Student: How does a nanobody grip a site that mixes greasy side chains with charged ones, spread over helices, strands and loops? The target is a bacterial OmpA-like peptidoglycan-associated protein.

Target sequence: MEAAQARTTQPLTRIEVNGHTDTSGPARYNQGLSERRAAAVAAELVRLGVPRHEIVTRGLGQTQPMVPTPDNTREPQNRRVEIVLR

Starting nanobody: QVQLQESGGGLVQAGGSLRLSCAASGGARSLVIKAWFRQAPGKAREFAAGINWLNGRTDYEDSVKGRFTISRDNAKNTMYLQMNSLKPEDTAVYYCAAQTYVNEGGPGPIELYKYWGKGTQVTVSS

A model of the two together, with the target as the first chain:
């Protein structure tokens, strides 16, 4: 019925907002930080007129660096939020 | 899709001013980091000015600092480049561009800019 179809039908998410950190600091802390970064960018997108239901946020912590570094390394380019249009 | 459209280019005498506009459509979300690049004849495309929507930070290439001002009108989803005290060396095609990243490392290399306008010609005569 309607409820089963709604749960199995993926909402059409057009925007992913993925937060990232560098490798400085503990991984658990960086996971939370990446989630907060993604949320802040998503909130700004909503302020700019993007419907909230089109946005999915994720924190990826330090697991997907843009610039490879050793562990425990500050890298401003890895401290980033990526916006992916789907 | 994200689309960027420049306007406001033209011919101007040295010492004059122009204001370029970059209207965005299709998704304001992809335009948090936006920049102007320029390409003079026979030269590589180079960063001129950039703006970060989240914190309002602006960055400028040294040769334009003090003469060019980047700004944004959020209601119109439009970025501007006010160019004052123009010199013949400013002659170039000016492109607006946007990244899909927001980072603490400044405007970043040209390779991070995924969306580009078609460009608008600025010609400064002596």
């Amino acid at each position: 019925m309607e409820a089963a179809q709604a749960r199995t039908t993926q909402p059409l998410t057009r925007i992913e907002v993925n937060g990232h950190t560098d490798t400085s600091g503990p991984a658990r802390y960086n996971q939370g930080l990446s989630e907060r970064r993604a949320a802040a960018v998503a909130a700004e997108l909503v302020r700019l007129g993007v419907p909230r239901h089109e946005i999915v946020t994720r924190g990826l912590g330090q697991t997907q660096p843009m610039v490879p570094t050793p562990d425990n390394t500050r890298e401003p380019q890895n401290r980033r939020v990526e916006i992916v249009l789907r | 899709q994200v689309q960027l459209q420049e306007s406001g280019g033209g011919l101007v005498q040295a010492g004059g001013s122009l204001r370029l506009s970059c209207a965005a459509s299709g998704g304001a979300r992809s335009l948090v980091i936006k920049a102007w690049f320029r390409q003079a004849p026979g030269k590589a495309r180079e960063f001129a000015a950039g703006i970060n929507w989240l914190n309002g930070r602006t960055d400028y290439e040294d040769s334009v600092k003090g003469r060019f001002t980047i700004s944004r009108d959020n209601a119109k989803n439009t970025m501007y480049l006010q160019m004052n005290s123009l010199k013949p060396e400013d002659t170039a095609v000016y492109y607006c561009a946007a990244q899909t990243y927001v980072n603490e490392g400044g405007p970043g290399p040209i390779e991070l800019y995924k969306y580009w306008g078609k460009g608008t010609q600025v010609t400064v005569s002596s």

Tutor: It has to cover nonpolar surface while finding partners for the polar groups it buries. All structures and outcomes here are computational, with a predicted interface rather than an assay deciding each comparison. Numbering is sequential along each chain. Mutations are always in the binder and are made on the parent, the best design so far.

Student: The first trial is Thr100→Phe + Tyr101→Arg + Val102→Gln, in CDR3. The backbones of Thr100 and Val102 hydrogen-bond to those of target Ile83 and Val81, while Tyr101 lies against target Met66, Arg80 and Glu82, hydrogen-bonding to the last.

Tutor: It ranks worse, with no reliable pose, so the parent stays. This stretch pairs with a target strand, and changing three consecutive side chains may disturb that pairing.

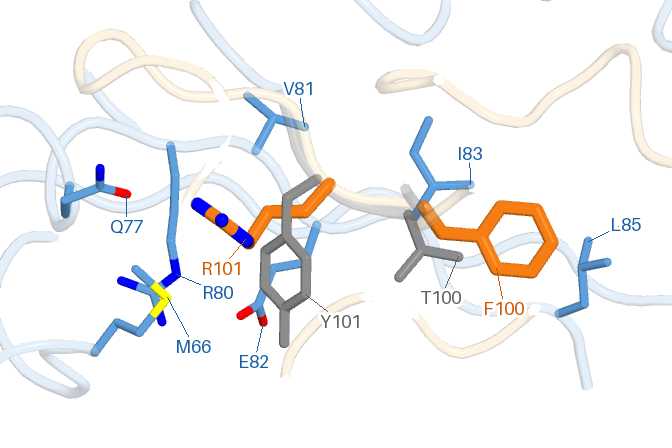
Tyr101→Arg and Thr100→Phe near target Met66, Arg80 and Ile83, with old side chains gray, new ones orange and target residues blue. Dashes in these pictures mark polar contacts in a single prediction; the discussion ignores those that don't recur across predictions.

Student: What about Arg29→Asp? This CDR1 arginine rests on target Ile15, Val50 and Leu85.

Tutor: The variant underperforms in silico and finds no dependable placement. Arginine's long hydrocarbon stem can cover such a greasy patch, whereas aspartate probably brings its charge too close.

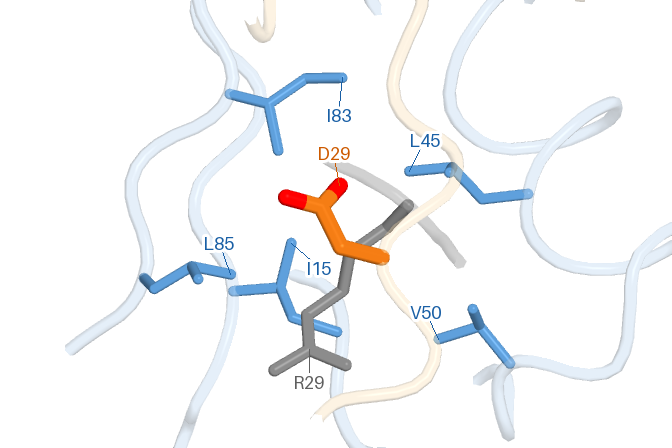
Arg29→Asp overlaid on the parent's pose, near target Ile15, Val50 and Leu85.

Student: And Ser30→Ala + Gly105→Ala? Ser30, in CDR1, has no stable contact, and Gly105, in CDR3, just grazes target Pro76.

Tutor: This pair ranks better and becomes the parent. Ala30 meets target Ile15 and binder Leu31 gains target Leu85, though CDR3 loses a backbone bond and a packing contact. Ala105 has no lasting partner. Better nonpolar coverage by CDR1 is plausible, but neither mutation is isolated.

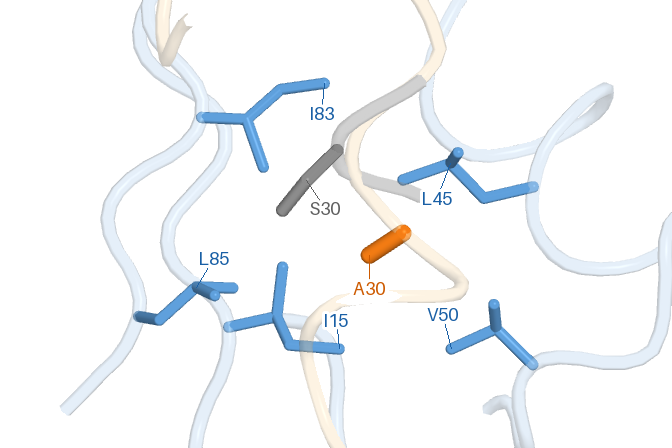
Ser30→Ala near target Ile15, Val50 and Leu85.

Student: Next is Arg29→Met + Leu54→Tyr + Val102→Ala. Arg29 now only brushes target Val50, CDR2's Leu54 sits against Val41 and Glu44 of a target helix, and Val102 pairs with target Val81.

Tutor: It ranks far worse and is dropped. Without a trustworthy pose I can only suggest that tyrosine crowds the helix, or that alanine supports a strand less well than valine.

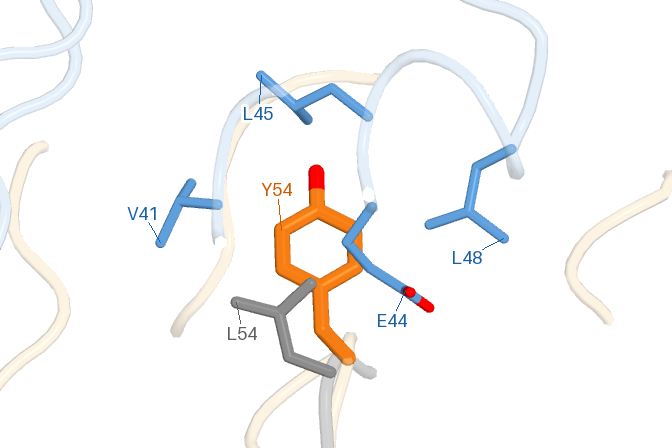
Leu54→Tyr beside target Val41, Glu44, Leu45 and Leu48.

Student: How about Leu54→Asp + Thr100→Arg + Tyr115→Leu? Leu54 is on that helix, Thr100 pairs with target Ile83, and CDR3's Tyr115 skims target Leu85.

Tutor: The set underperforms badly in silico, leaving the placement uncertain. Aspartate would face both a nonpolar valine and a like-charged glutamate on the target, which could contribute.

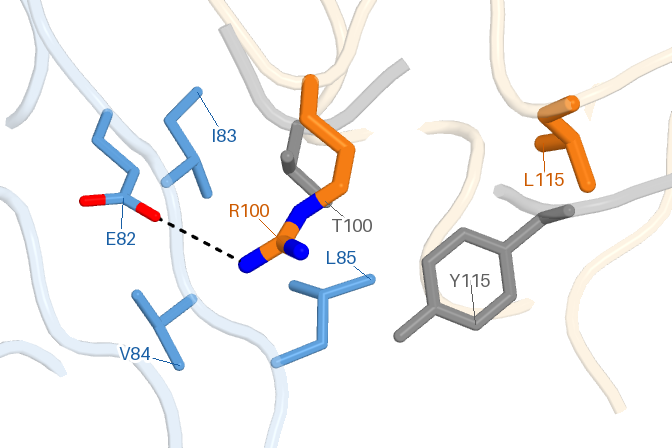
Thr100→Arg and Tyr115→Leu near target Glu82, Ile83 and Leu85.

Student: What does Tyr101→Phe do alone? The tyrosine covers target Met66, Arg80 and Glu82.

Tutor: The ranking is essentially unchanged, so the parent keeps tyrosine. Phenylalanine covers the same residues, suggesting that the hydroxyl adds little here.

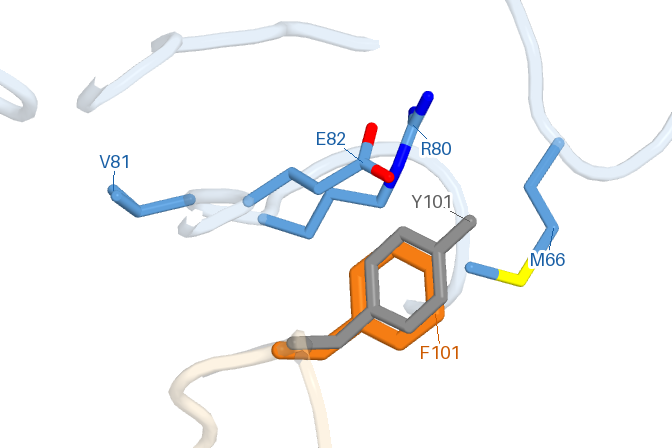
Tyr101→Phe among target Met66, Arg80 and Glu82.

Student: Then Tyr101→Asn + Asn103→Ser + Glu104→Asp? Besides that ring's contacts, Asn103 leans on target Arg80, and Glu104 forms salt bridges with target Arg37 and Arg79.

Tutor: These outperform the parent in silico and are carried forward. Asn101 keeps target Met66 and hydrogen-bonds to Arg80, which Ser103 also touches. Asp104 gives up target Arg37 but holds Arg79 by both salt bridge and backbone bond, and packs against Pro76. Binder Ala105 reaches target Pro76 and Gln77. Shorter side chains may let the loop settle closer.

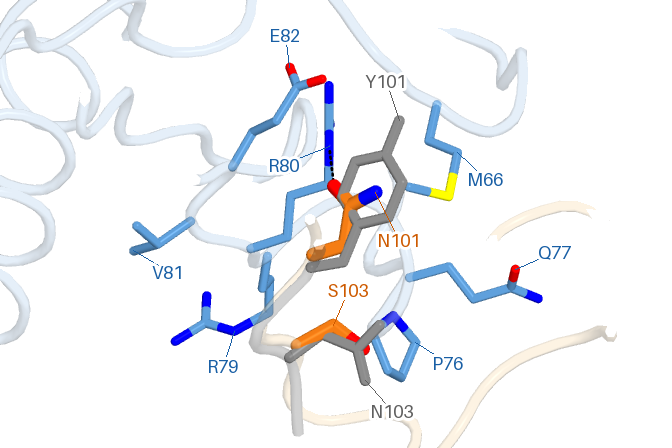
Tyr101→Asn and Asn103→Ser near target Met66, Gln77 and Arg80.

Student: Now Ala30→Pro + Leu54→Tyr + Asp104→Asn. Ala30 touches target Ile15, Leu54 the helix, and Asp104 target Pro76 and Arg79.

Tutor: That ranks far worse, and no convincing pose emerges. Proline restricts the backbone, tyrosine adds bulk and asparagine cannot form a salt bridge, so any of them could be responsible.

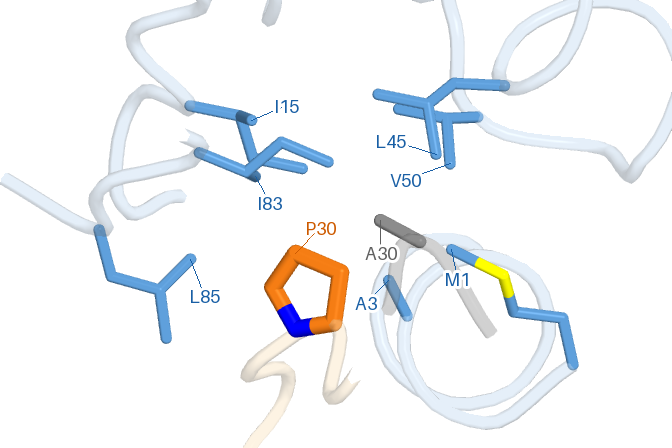
Ala30→Pro near target Ile15, Val50 and Leu85.

Student: And Ser103→Thr + Leu112→Gln? Ser103 contacts target Arg80, and CDR3's Leu112 rests on target Met66.

Tutor: It comes out about level, and the parent stands. Thr103 keeps target Arg80, Gln112 scarcely reaches Met66, and binder Asp104 loses its salt bridge. The contacts don't explain why those losses cost so little.

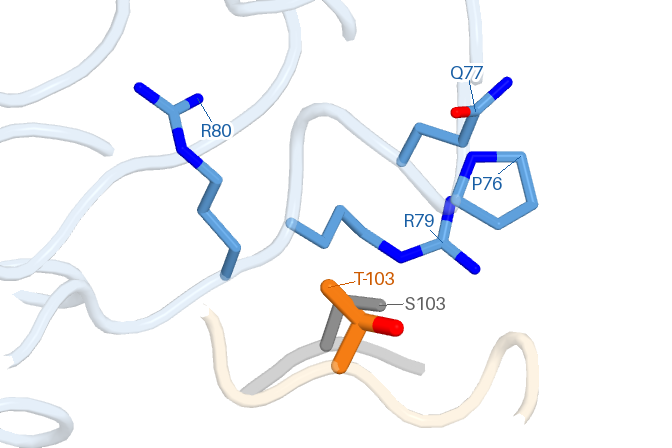
Ser103→Thr near target Gln77, Arg79 and Arg80.

Student: What of Ala30→Trp + Leu31→Thr + Tyr115→His? Ala30 meets target Ile15, while the other two lie against target Leu85.

Tutor: This one underperforms in silico. Trp30 spans target Ile15 and Val50, and a few contacts appear along the strand, but Thr31 and His115 both let go of target Leu85. Uncovering that leucine may outweigh the gains.

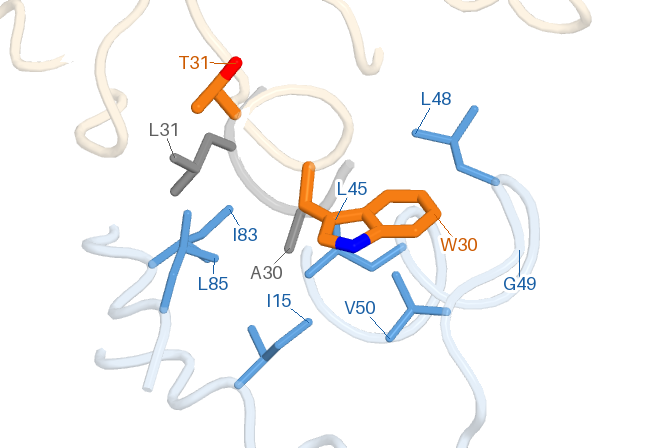
Ala30→Trp and Leu31→Thr near target Ile15, Val50 and Leu85.

Student: What happens with Thr100→Asn alone? Threonine bonds to target Ile83 backbone to backbone.

Tutor: Asparagine ranks better and joins the parent. It keeps that bond and adds another from its side chain to the same target residue's backbone. The amide probably has the right reach to reinforce the pairing, even though framework Asn74 loses contact with target Leu48.

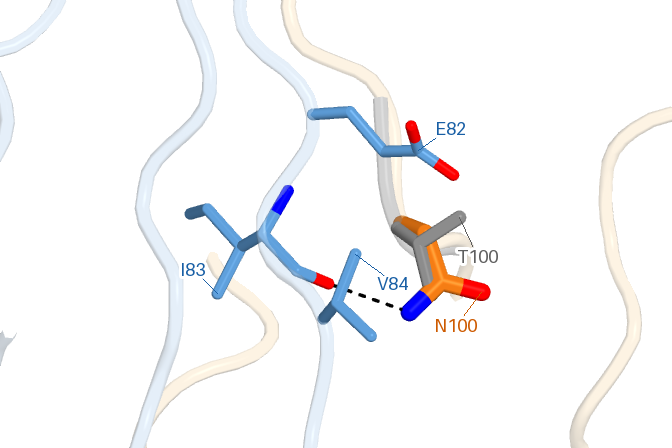
Thr100→Asn beside target Glu82, Ile83 and Val84.

Student: Next comes Asn100→Glu + Asp104→Tyr + Leu112→Phe. These currently hold target Ile83, Pro76 with Arg79, and Met66, respectively.

Tutor: They rank far worse. Glu100 keeps the backbone pairing but loses the side-chain bond, Tyr104 merely grazes target Val81, and Phe112 has no stable contact. Binder residues 101, 103 and 105 also shed contacts, so much of the loop seems to loosen.

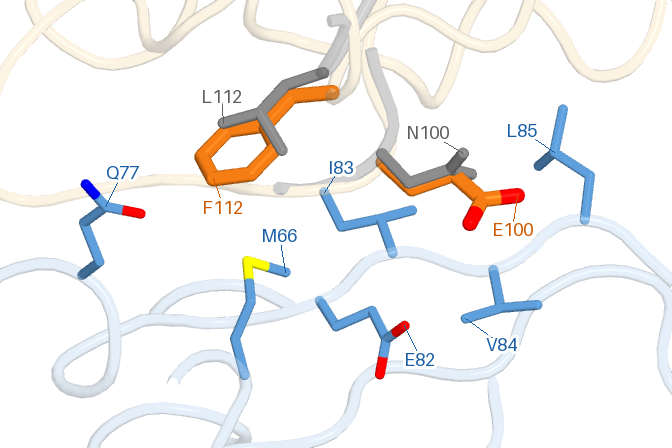
Asn100→Glu and Leu112→Phe near target Met66, Glu82 and Ile83.

Student: And Leu54→Asp + Asn101→Ser? Leu54 covers target Val41 and Glu44, and Asn101 engages target Met66 and Arg80.

Tutor: The pair underperforms heavily in silico, with no credible pose. Aspartate again looks mismatched to the helix, though serine's shorter reach may share the blame.

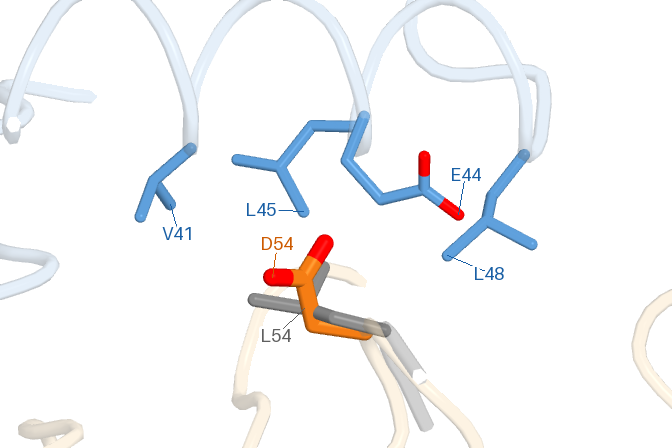
Leu54→Asp beside target Val41, Glu44, Leu45 and Leu48.

Student: How about Asn101→Phe + Pro109→Ile + Leu112→His, all in CDR3? Asn101 has those same partners, Pro109 has no regular one, and Leu112 touches target Met66.

Tutor: This ranks far better and is the new parent. Phe101 covers target Met66, Arg80 and Glu82, His112 packs against and hydrogen-bonds to target Gln77, and Ile109 stays uninvolved. The pose also shifts: binder Arg29 forms a salt bridge with target Glu54, Ala30 moves from target Ile15 to Ile83 and Leu85, and Leu31 leaves Leu85. Phenylalanine only matched tyrosine earlier, so the gain may come from the combination and its new seating.

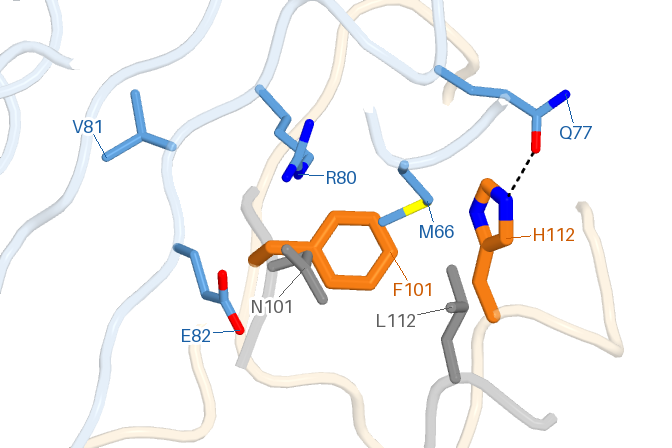
Asn101→Phe and Leu112→His near target Met66, Gln77, Arg80 and Glu82.

Student: Then Gly27→Thr + Leu54→Phe + Val102→Ala? CDR1's Gly27 brushes target Leu85. Leu54 now contacts target Val41, Glu44 and Leu45, with a backbone hydrogen bond to Arg47, and Val102 both pairs with and packs on target Val81.

Tutor: It ranks worse. Thr27 gains target Leu85, but Phe54 exchanges target Val41 and Arg47 for Leu48 and Ile83, and Ala102 retains only its backbone bond. Either the altered helix fit or the lost valine packing could matter.

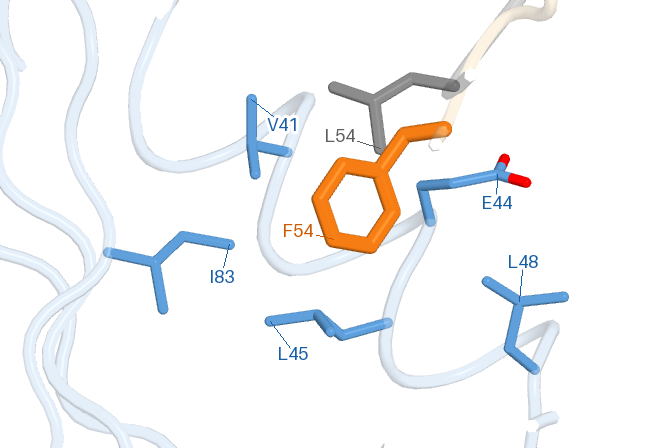
Leu54→Phe among target Val41, Glu44, Leu45, Leu48 and Ile83.

Student: What about Gly27→Phe + Val102→Tyr + His112→Tyr? The old residues graze target Leu85, hold Val81 and bond to Gln77, respectively.

Tutor: In silico, these underperform by a wide margin. Phe27 spreads over target Ile15 and Ile83 through Leu85, and Tyr112 keeps Gln77 while adding Met66. Yet Tyr102 loses the side-chain packing, and binder Arg29 and Ala30 lose their partners. The ring at 27 may displace its neighbours, so added contacts need not help.

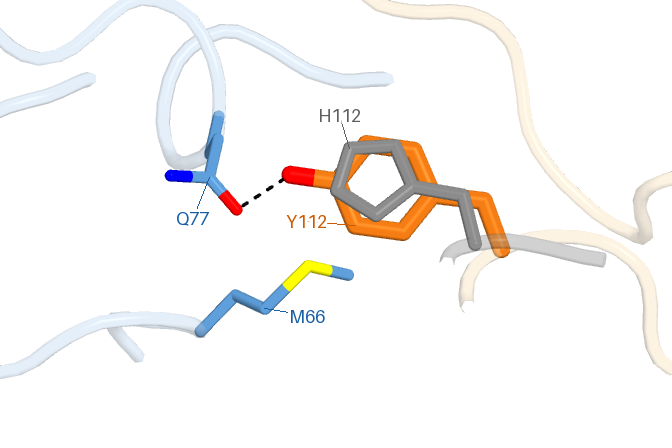
His112→Tyr near target Met66 and Gln77.

Student: And Asn55→Asp, at a CDR2 position with no consistent target contact?

Tutor: It makes no appreciable difference, and the parent is retained. Aspartate finds no partner either, presumably lying too far away for its charge to count.

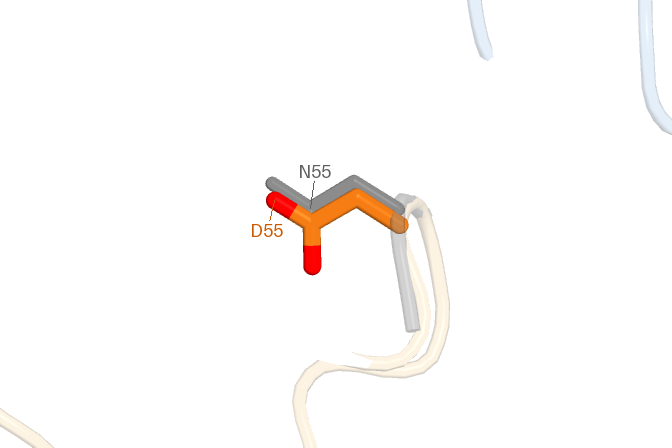
Asn55→Asp, with no target residue close enough to be drawn.

Student: Which design is best overall?

Tutor: The one carrying Ser30→Ala + Thr100→Asn + Tyr101→Phe + Asn103→Ser + Glu104→Asp + Gly105→Ala + Pro109→Ile + Leu112→His. It ranks far better than the start, and its interface is confidently predicted.

Final nanobody: QVQLQESGGGLVQAGGSLRLSCAASGGARALVIKAWFRQAPGKAREFAAGINWLNGRTDYEDSVKGRFTISRDNAKNTMYLQMNSLKPEDTAVYYCAAQNFVSDAGPGIIEHYKYWGKGTQVTVSS

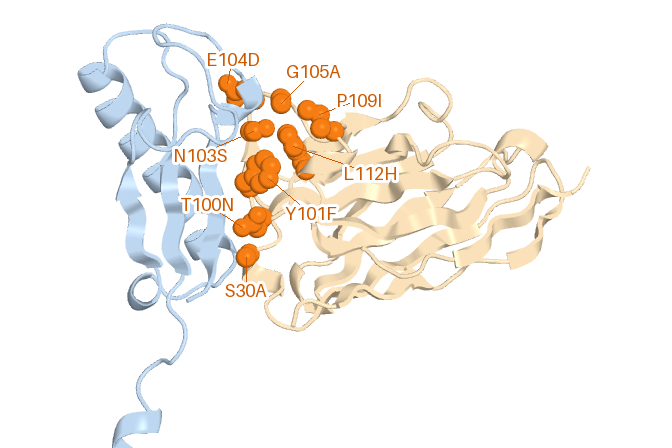
The whole final complex, with the target pale blue, the binder pale orange and side chains that differ from the start as orange spheres.

Student: So what does this target want from a binder?

Tutor: The predictions favor a CDR3 whose backbone pairs with target Ile83, Val81 and Arg79. Asparagine at binder position 100 reinforces that pairing and is the only gain traced to a single mutation. The best design follows it with an aromatic ring at 101 over target Met66, Arg80 and Glu82, valine at 102 against Val81, and small residues at 103 and 105. A short acid at 104 faces target Arg79, and histidine at 112 bonds to Gln77.

Outside CDR3, they favor leucine at 54 against the target helix, alanine at 30 on the nonpolar strand residues, and arginine at 29, which ends up paired with target Glu54. Avoid aspartate at 29. Be wary, too, of acids or rings at 54, long charged or bulky residues at 100, replacing Val102, and removing the acid at 104, although those warnings all rest on combined mutations.